Researcher: The target is a reverse transcriptase RNase H-like domain-containing protein from Papilionoidea, possibly a single domain of it: MRLMSFKNRLCETPILGYPDQDGEYVVDTDASGIGIGGVLSQVKGEHEQVIAYFSKSLSKPERNYCVTRRELLAVVKTLQHFSKYLLGRKFRLRTDHAALKWLLQFKNPEGQVARWIEQLQEYDFCY

The starting design is a 75-residue minibinder: MTEEERIAEATEFQHEFARLAREALAEARERGEKFYSKSAMRVRVAAKVAKRIMKKRGITEEEFAELQKLFLESQ

Predicted complex (target, then binder):
Amino acid sequence: MRLMSFKNRLCETPILGYPDQDGEYVVDTDASGIGIGGVLSQVKGEHEQVIAYFSKSLSKPERNYCVTRRELLAVVKTLQHFSKYLLGRKFRLRTDHAALKWLLQFKNPEGQVARWIEQLQEYDFCY
Amino acid sequence: MTEEERIAEATEFQHEFARLAREALAEARERGEKFYSKSAMRVRVAAKVAKRIMKKRGITEEEFAELQKLFLESQ
Repeated sequence: MRLMSFKNRLCETPILGYPDQDGEYVVDTDASGIGIGGVLSQVKGEHEQVIAYFSKSLSKPERNYCVTRRELLAVVKTLQHFSKYLLGRKFRLRTDHAALKWLLQFKNPEGQVARWIEQLQEYDFCY
Repeated sequence: MTEEERIAEATEFQHEFARLAREALAEARERGEKFYSKSAMRVRVAAKVAKRIMKKRGITEEEFAELQKLFLESQ
């Protein structure tokens, strides 16, 4: 009567979510008022497979950051979390470009801003 | 629990998470949810899936993170 539809579903994703040396890594980041998060994915052709997820609740001081600063925190912490897989490899970073532009336009950065700029320079990403 | 048993648990966990995240993203796209950027949508959907799995398995965010770390390091 009905074809083996559950078998067809299983066959569609035999190695879902495993890291693969042939695919492009993509990192997505996002920040809210109470937390930050990121997703590591790998793209092969037309398929974009979620590999891993990162989240962290914001501390009391971090919840007082403005939106732009929270979005930058999400980038920095997400890249740190996945650094073993991202260092030494080009990847695509999908995030708020205005936040990155704000950070990278500092002429004489000090403190946290300087540290974040230095950390981001260790990675080879495009957007 | 042995190292090998922990890795096997982390692998099963990761396969469930990846599958549910992929399905949830497809469903969100079908509903036409366009109020978020692509990055925000992917992160927020993954967060919802992660919370569902944590509740289902009775684990904390720290335990979730440790399972994922163990999986990634074992690959």

Where do they meet?

Modeller: Mostly along the target's strands. Binder helix 1 lies against target V50 to Y53, helix 2 reaches from the acidic D28, D30 and E48 to Y53, and helix 3 runs from Y53 to the helical residues F82 and Y85. All structures and binding effects here are computed, with no experimental measurements behind them.

Researcher: The first step is F64D, in helix 3. Does it bind more tightly than the start?

Modeller: No, predicted binding is far weaker. Binder F64 rests against target Y53, whereas aspartate only grazes target S55, and the pose shifts. A short, charged side chain seems a poor substitute for aromatic packing.

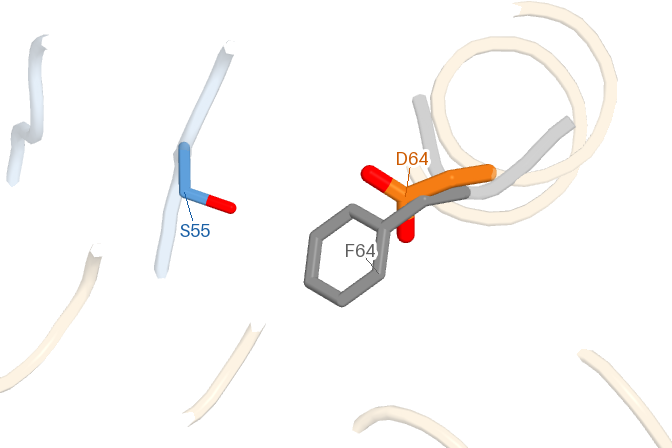
F64D near target S55, with the old binder overlaid on the new pose, the old side chain gray, the new one orange and target residues blue. The close-ups each come from a single predicted structure, whose polar contacts are dashed; the text follows the consensus of the predictions, so the two can differ.

Researcher: Is V43T, in helix 2, a gain, a loss or neutral?

Modeller: A large predicted loss. Threonine touches the same target residues as valine, D28 to D30, G37 and G38, but the binder moves and its A47 and A50 leave target Y53. Since the shapes are similar, the likely cost is burying a hydroxyl in place of a methyl.

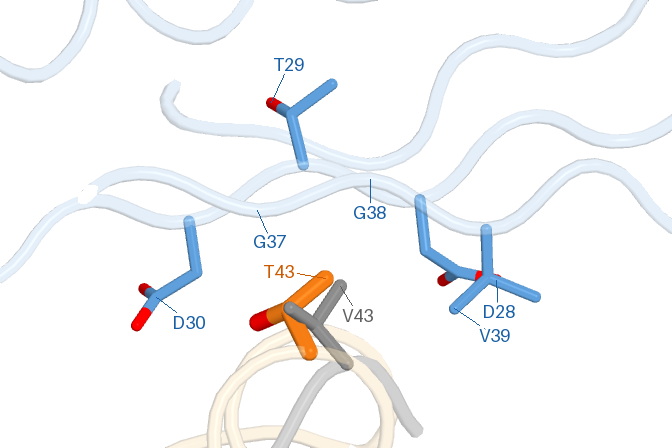
V43T beside target D28 to D30 and G37 to V39.

Researcher: What does V43H do to the strength of the complex?

Modeller: It weakens it in the prediction. Histidine keeps most of valine's contacts and hydrogen-bonds to the backbone of target D30, but the pose changes and binder K38 loses its salt bridge to target E48. The new bond may only partly repay putting a larger, polar group here.

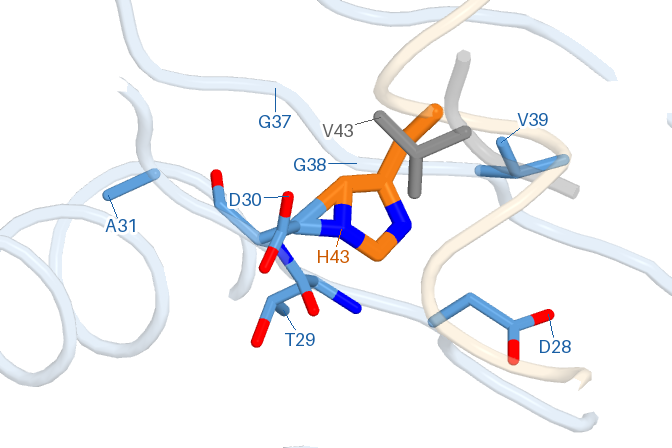
V43H beside target D28 to A31 and G37 to V39.

Researcher: If we make F17A, in helix 1, do we lose affinity?

Modeller: Yes, predicted affinity falls sharply. The phenylalanine covers target V50, A52 and Y53. The alanine variant cannot be placed reliably, so blaming the loss of that hydrophobic cover is an inference.

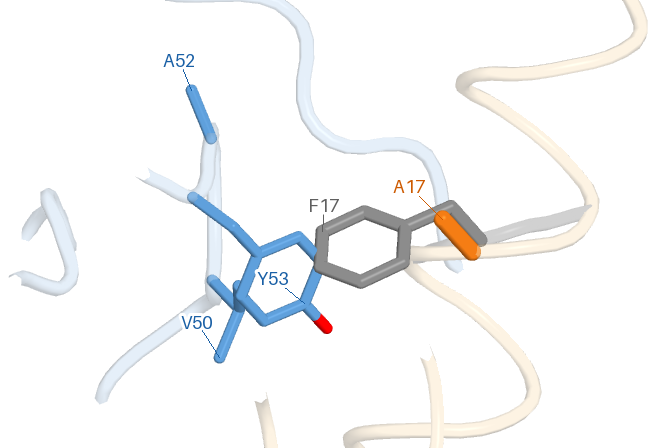
F17A with target V50, A52 and Y53.

Researcher: Back in helix 2, does V43E bind more tightly than the best design so far?

Modeller: No, binding is expected to be much weaker. No dependable pose emerges, but valine's site lies against target D28 and D30, which would probably repel another carboxylate.

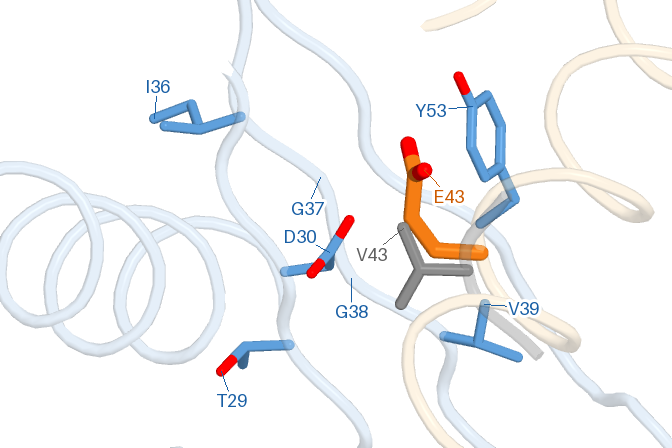
V43E with target T29, D30, I36 to V39 and Y53.

Researcher: How would you label R42S, next door?

Modeller: A large computed loss. Binder R42 lies against target D28 and E48, forms salt bridges with both and hydrogen-bonds to target S41. Serine merely brushes target V39, and the binder settles differently. This swap removes both length and charge, so either could matter.

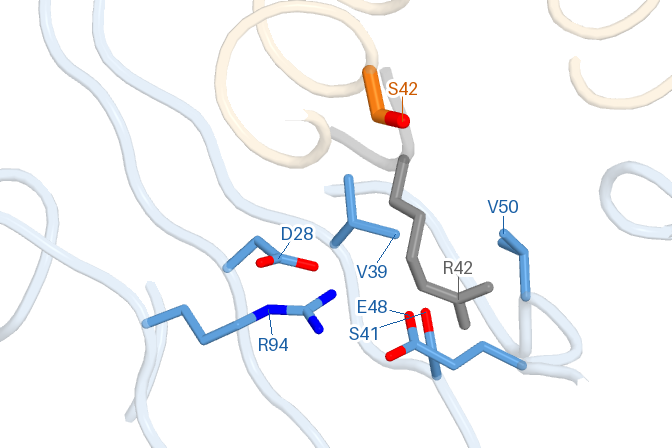
R42S among target D28, V39, S41 and E48.

Researcher: What does S39L, also in helix 2, do to the complex?

Modeller: It greatly weakens the modelled complex. Serine sits against target D28 and R94 and hydrogen-bonds to the backbone of T29. Leucine cannot make that bond and instead meets target R94, T95 and D96, while binder K38 loses its salt bridge. The spot appears to suit a small polar group.

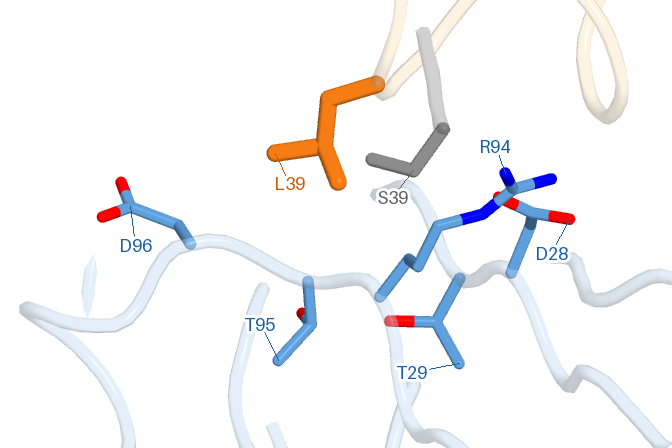
S39L with target D28, T29 and R94 to D96.

Researcher: We still hold the starting design, then. Does A65N, in helix 3, cost affinity?

Modeller: No, predicted affinity rises, and the swap is carried forward. Alanine has no lasting contact. Asparagine reaches target F54 and H81 and hydrogen-bonds to the backbone of S55, while its own backbone bonds to H81. Binder E61 also engages target S55 to S57. The amide plausibly helps fasten this helix to the strand.

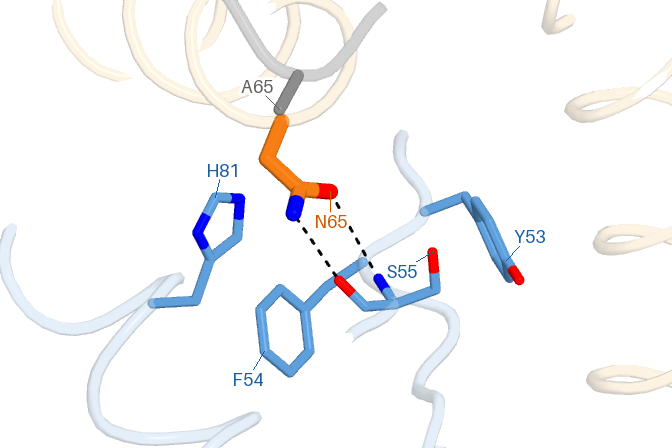
A65N with target Y53, F54, S55 and H81.

Researcher: Does adding Y36K, in a binder loop, tighten binding?

Modeller: Yes, modelled binding is tighter, so K36 stays. Tyrosine has no steady partner, whereas lysine forms salt bridges with target D30 and E71. A flexible, positive side chain seems well matched to this acidic patch.

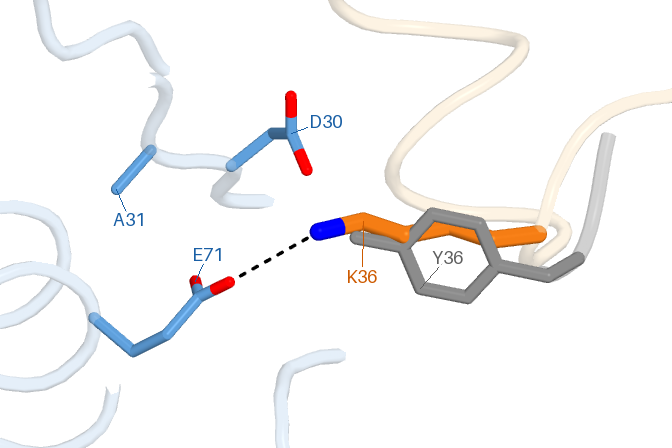
Y36K with target D30, A31 and E71.

Researcher: Gain, loss or neutral for R44Q, in helix 2?

Modeller: Neutral in the prediction, so this step is not adopted. The salt bridge to target D30 becomes a hydrogen bond, and binder R22 picks up a bond to target Q49. Position 44 apparently does not need a charge in this design.

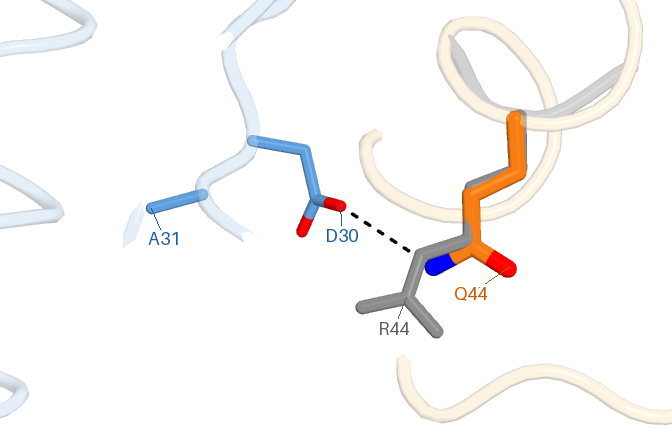
R44Q beside target D30 and A31.

Researcher: What do A46W in helix 2 and L72V in helix 3 do together?

Modeller: They weaken predicted binding severely. Tryptophan keeps alanine's contact with target Y53 and adds L16 and V50, but the pose shifts and binder F17 and A21 come off V50. Leucine at 72 touches target L40, A52, F82 and Y85, while valine reaches I51 and Y85. Crowding at 46 or underfilling at 72 could be responsible, and the pair cannot tell us which.

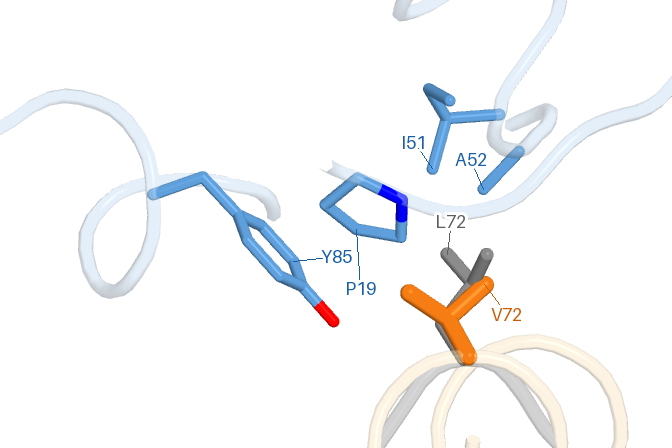
L72V with target P19, I51, A52 and Y85, the old binder overlaid on the new pose.

Researcher: If we make R22N, in helix 1, do we lose affinity?

Modeller: No, we are predicted to gain it, and N22 joins the best design so far. Arginine only skims target H47 and Q49. Asparagine settles against target Q49 and V50 and hydrogen-bonds to the V50 backbone. The shorter side chain probably matches the distance to the strand better.

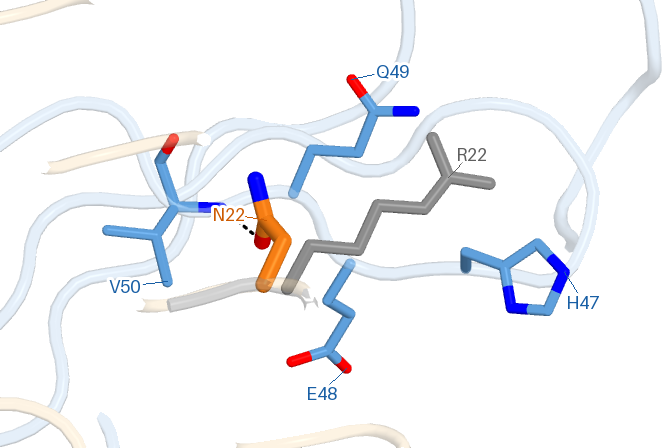
R22N alongside target H47 to V50.

Researcher: Does F17L, in the same helix, bind more tightly than that?

Modeller: No, computed binding is weaker. Leucine holds target Y53 and picks up L16 but gives up V50 and A52, and binder N22 no longer packs against V50. Together with the alanine result, this suggests that the breadth of the ring matters as well as its hydrophobicity.

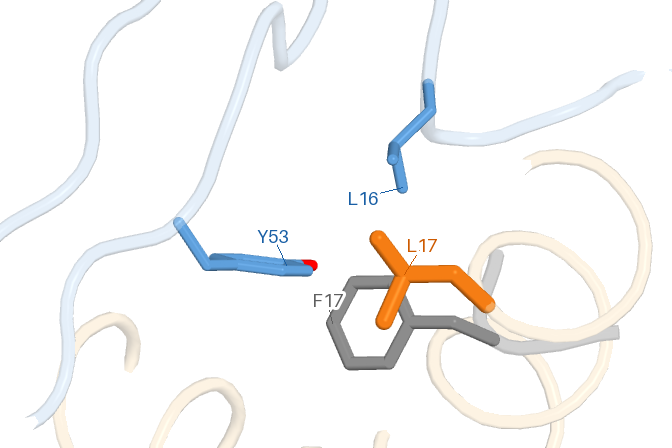
F17L with target L16 and Y53, the old binder overlaid on the new pose.

Researcher: Which label fits L72P, in helix 3?

Modeller: A predicted loss. Proline keeps no stable hold on the target's L40, A52, F82 and Y85 cluster, and binder E73 leaves target K84. Proline lacks a backbone amide hydrogen, so it may also disturb the end of the helix.

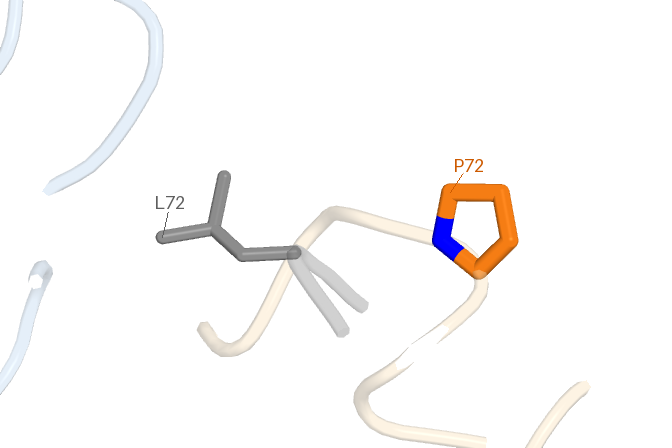
L72P with the old binder overlaid on the new pose and no target residue near enough to draw.

Researcher: How does combining Q14A in helix 1 with R44Q in helix 2 affect the complex?

Modeller: It strengthens it in the prediction, and both swaps are kept. Alanine gives up glutamine's hydrogen bond to the backbone of target I51, while binder Q44 again trades a salt bridge for a hydrogen bond to target D30. These contacts do not explain the gain. The earlier neutral R44Q hints at a role for Q14A, but that design lacked N22, so the credit stays with the pair.

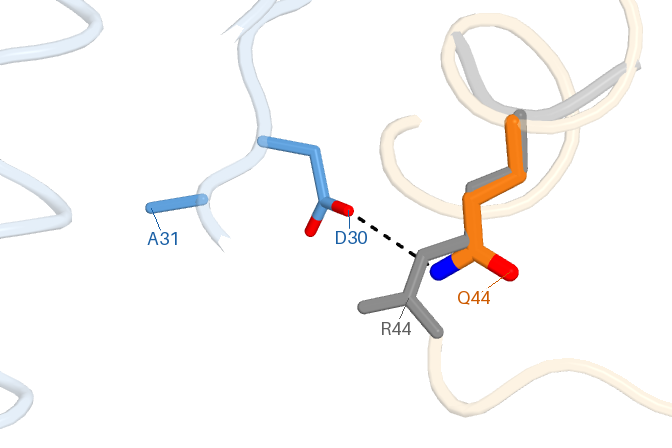
The R44Q swap of this pair, with target D30 and A31.

Researcher: Do we lose affinity with E73Q, in helix 3?

Modeller: No, predicted affinity holds about level, and E73 stays. Either side chain rests against target K84, which suggests that this contact depends little on charge.

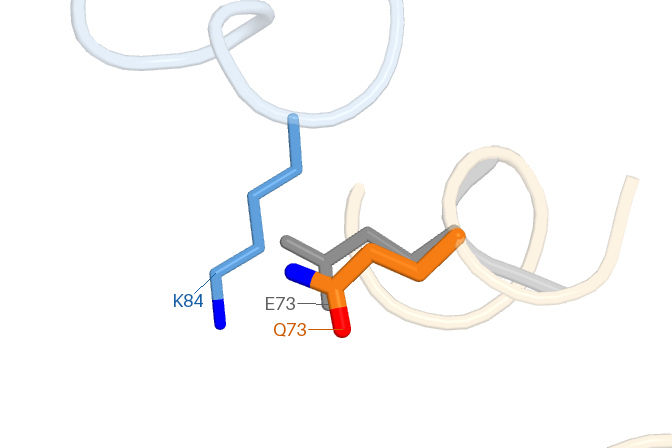
E73Q beside target K84.

Researcher: Does the neighbouring swap L72Y bind more tightly than the best design so far?

Modeller: No, it is expected to bind more weakly. Tyrosine still touches target L40, A52 and F82 but exchanges Y85 for I51. Its rigid ring and hydroxyl may fit this hydrophobic cluster less well than leucine does.

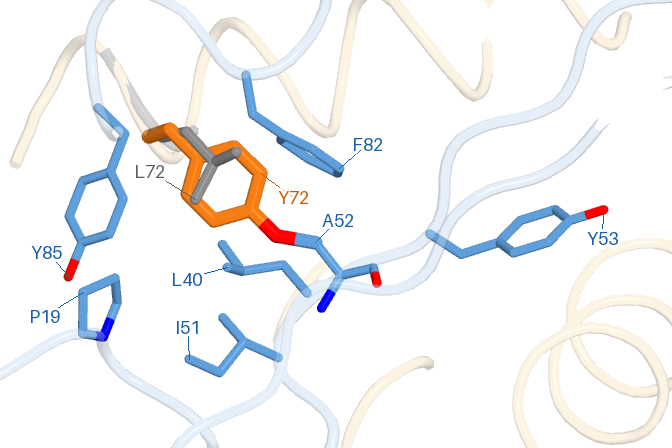
L72Y among target L40, I51, A52, F82 and Y85.

Researcher: Is E61K, in helix 3, a gain, a loss or neutral?

Modeller: Neutral as modelled, so E61 remains. Lysine loses the hydrogen bond to target S55, but still lies along S55 and K56 and bonds to S57. Tolerating a reversal suggests that charge matters little here.

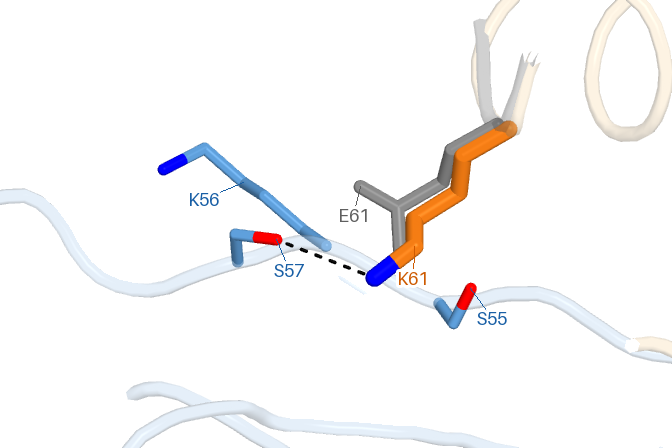
E61K with target S55, K56 and S57.

Researcher: What do R42M in helix 2 and E61L in helix 3 do to binding strength?

Modeller: Nothing notable is predicted, and neither is adopted. Methionine loses arginine's salt bridges and hydrogen bonds but lies against target D28 and E48, and it removes a positive charge near target R94. Leucine retains only packing against target S55, and binder F17 slips off target V50. Compared with R42S, this suggests that reach at 42 matters more than charge, though the paired swaps could offset each other.

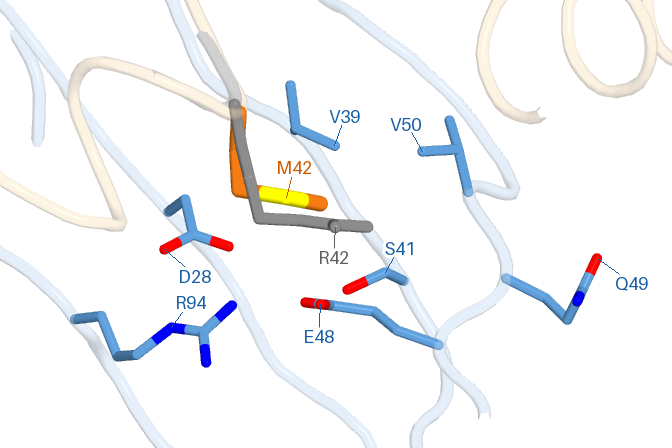
R42M among target D28, S41, E48 and R94.

Researcher: Which design ranks highest overall?

Modeller: The one carrying Q14A, R22N, Y36K, R44Q and A65N. It is predicted to bind far better than the start, with a confidently modelled interface: MTEEERIAEATEFAHEFARLANEALAEARERGEKFKSKSAMRVQVAAKVAKRIMKKRGITEEEFNELQKLFLESQ

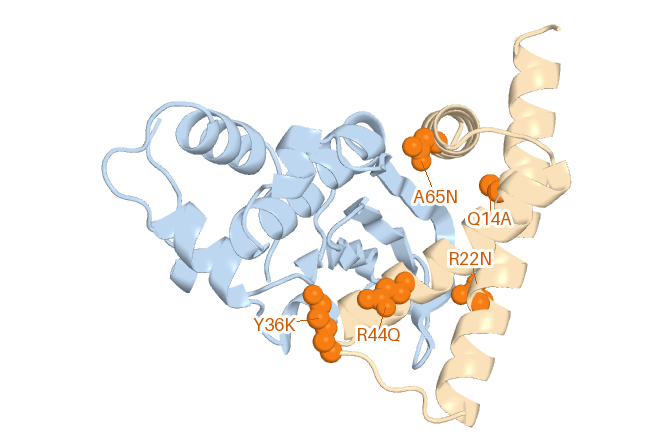
The whole final complex, with the target pale blue, the binder pale orange and side chains that differ from the start as orange spheres.

Researcher: What does this target want from a binder?

Modeller: The predictions favor a closely fitted hydrophobic centre: phenylalanines at binder 17 and 64 around target Y53, a small nonpolar valine at 43 against target D28 to D30, and leucine at 72 against target L40, A52, F82 and Y85.

Around it, they favor short polar side chains that bond to the target's backbone, with binder N22, S39 and N65 meeting target V50, T29 and S55 respectively. They also favor lysine at binder 36 for target D30 and E71, and apparently a long side chain at 42. Charge looks negotiable at binder 44, 61 and 73, and alanine serves at 14 alongside Q44.

They disfavor polar or charged residues at binder 43, smaller side chains at 17, aspartate at 64, leucine at 39, serine at 42, proline or tyrosine at 72, and A46W combined with L72V.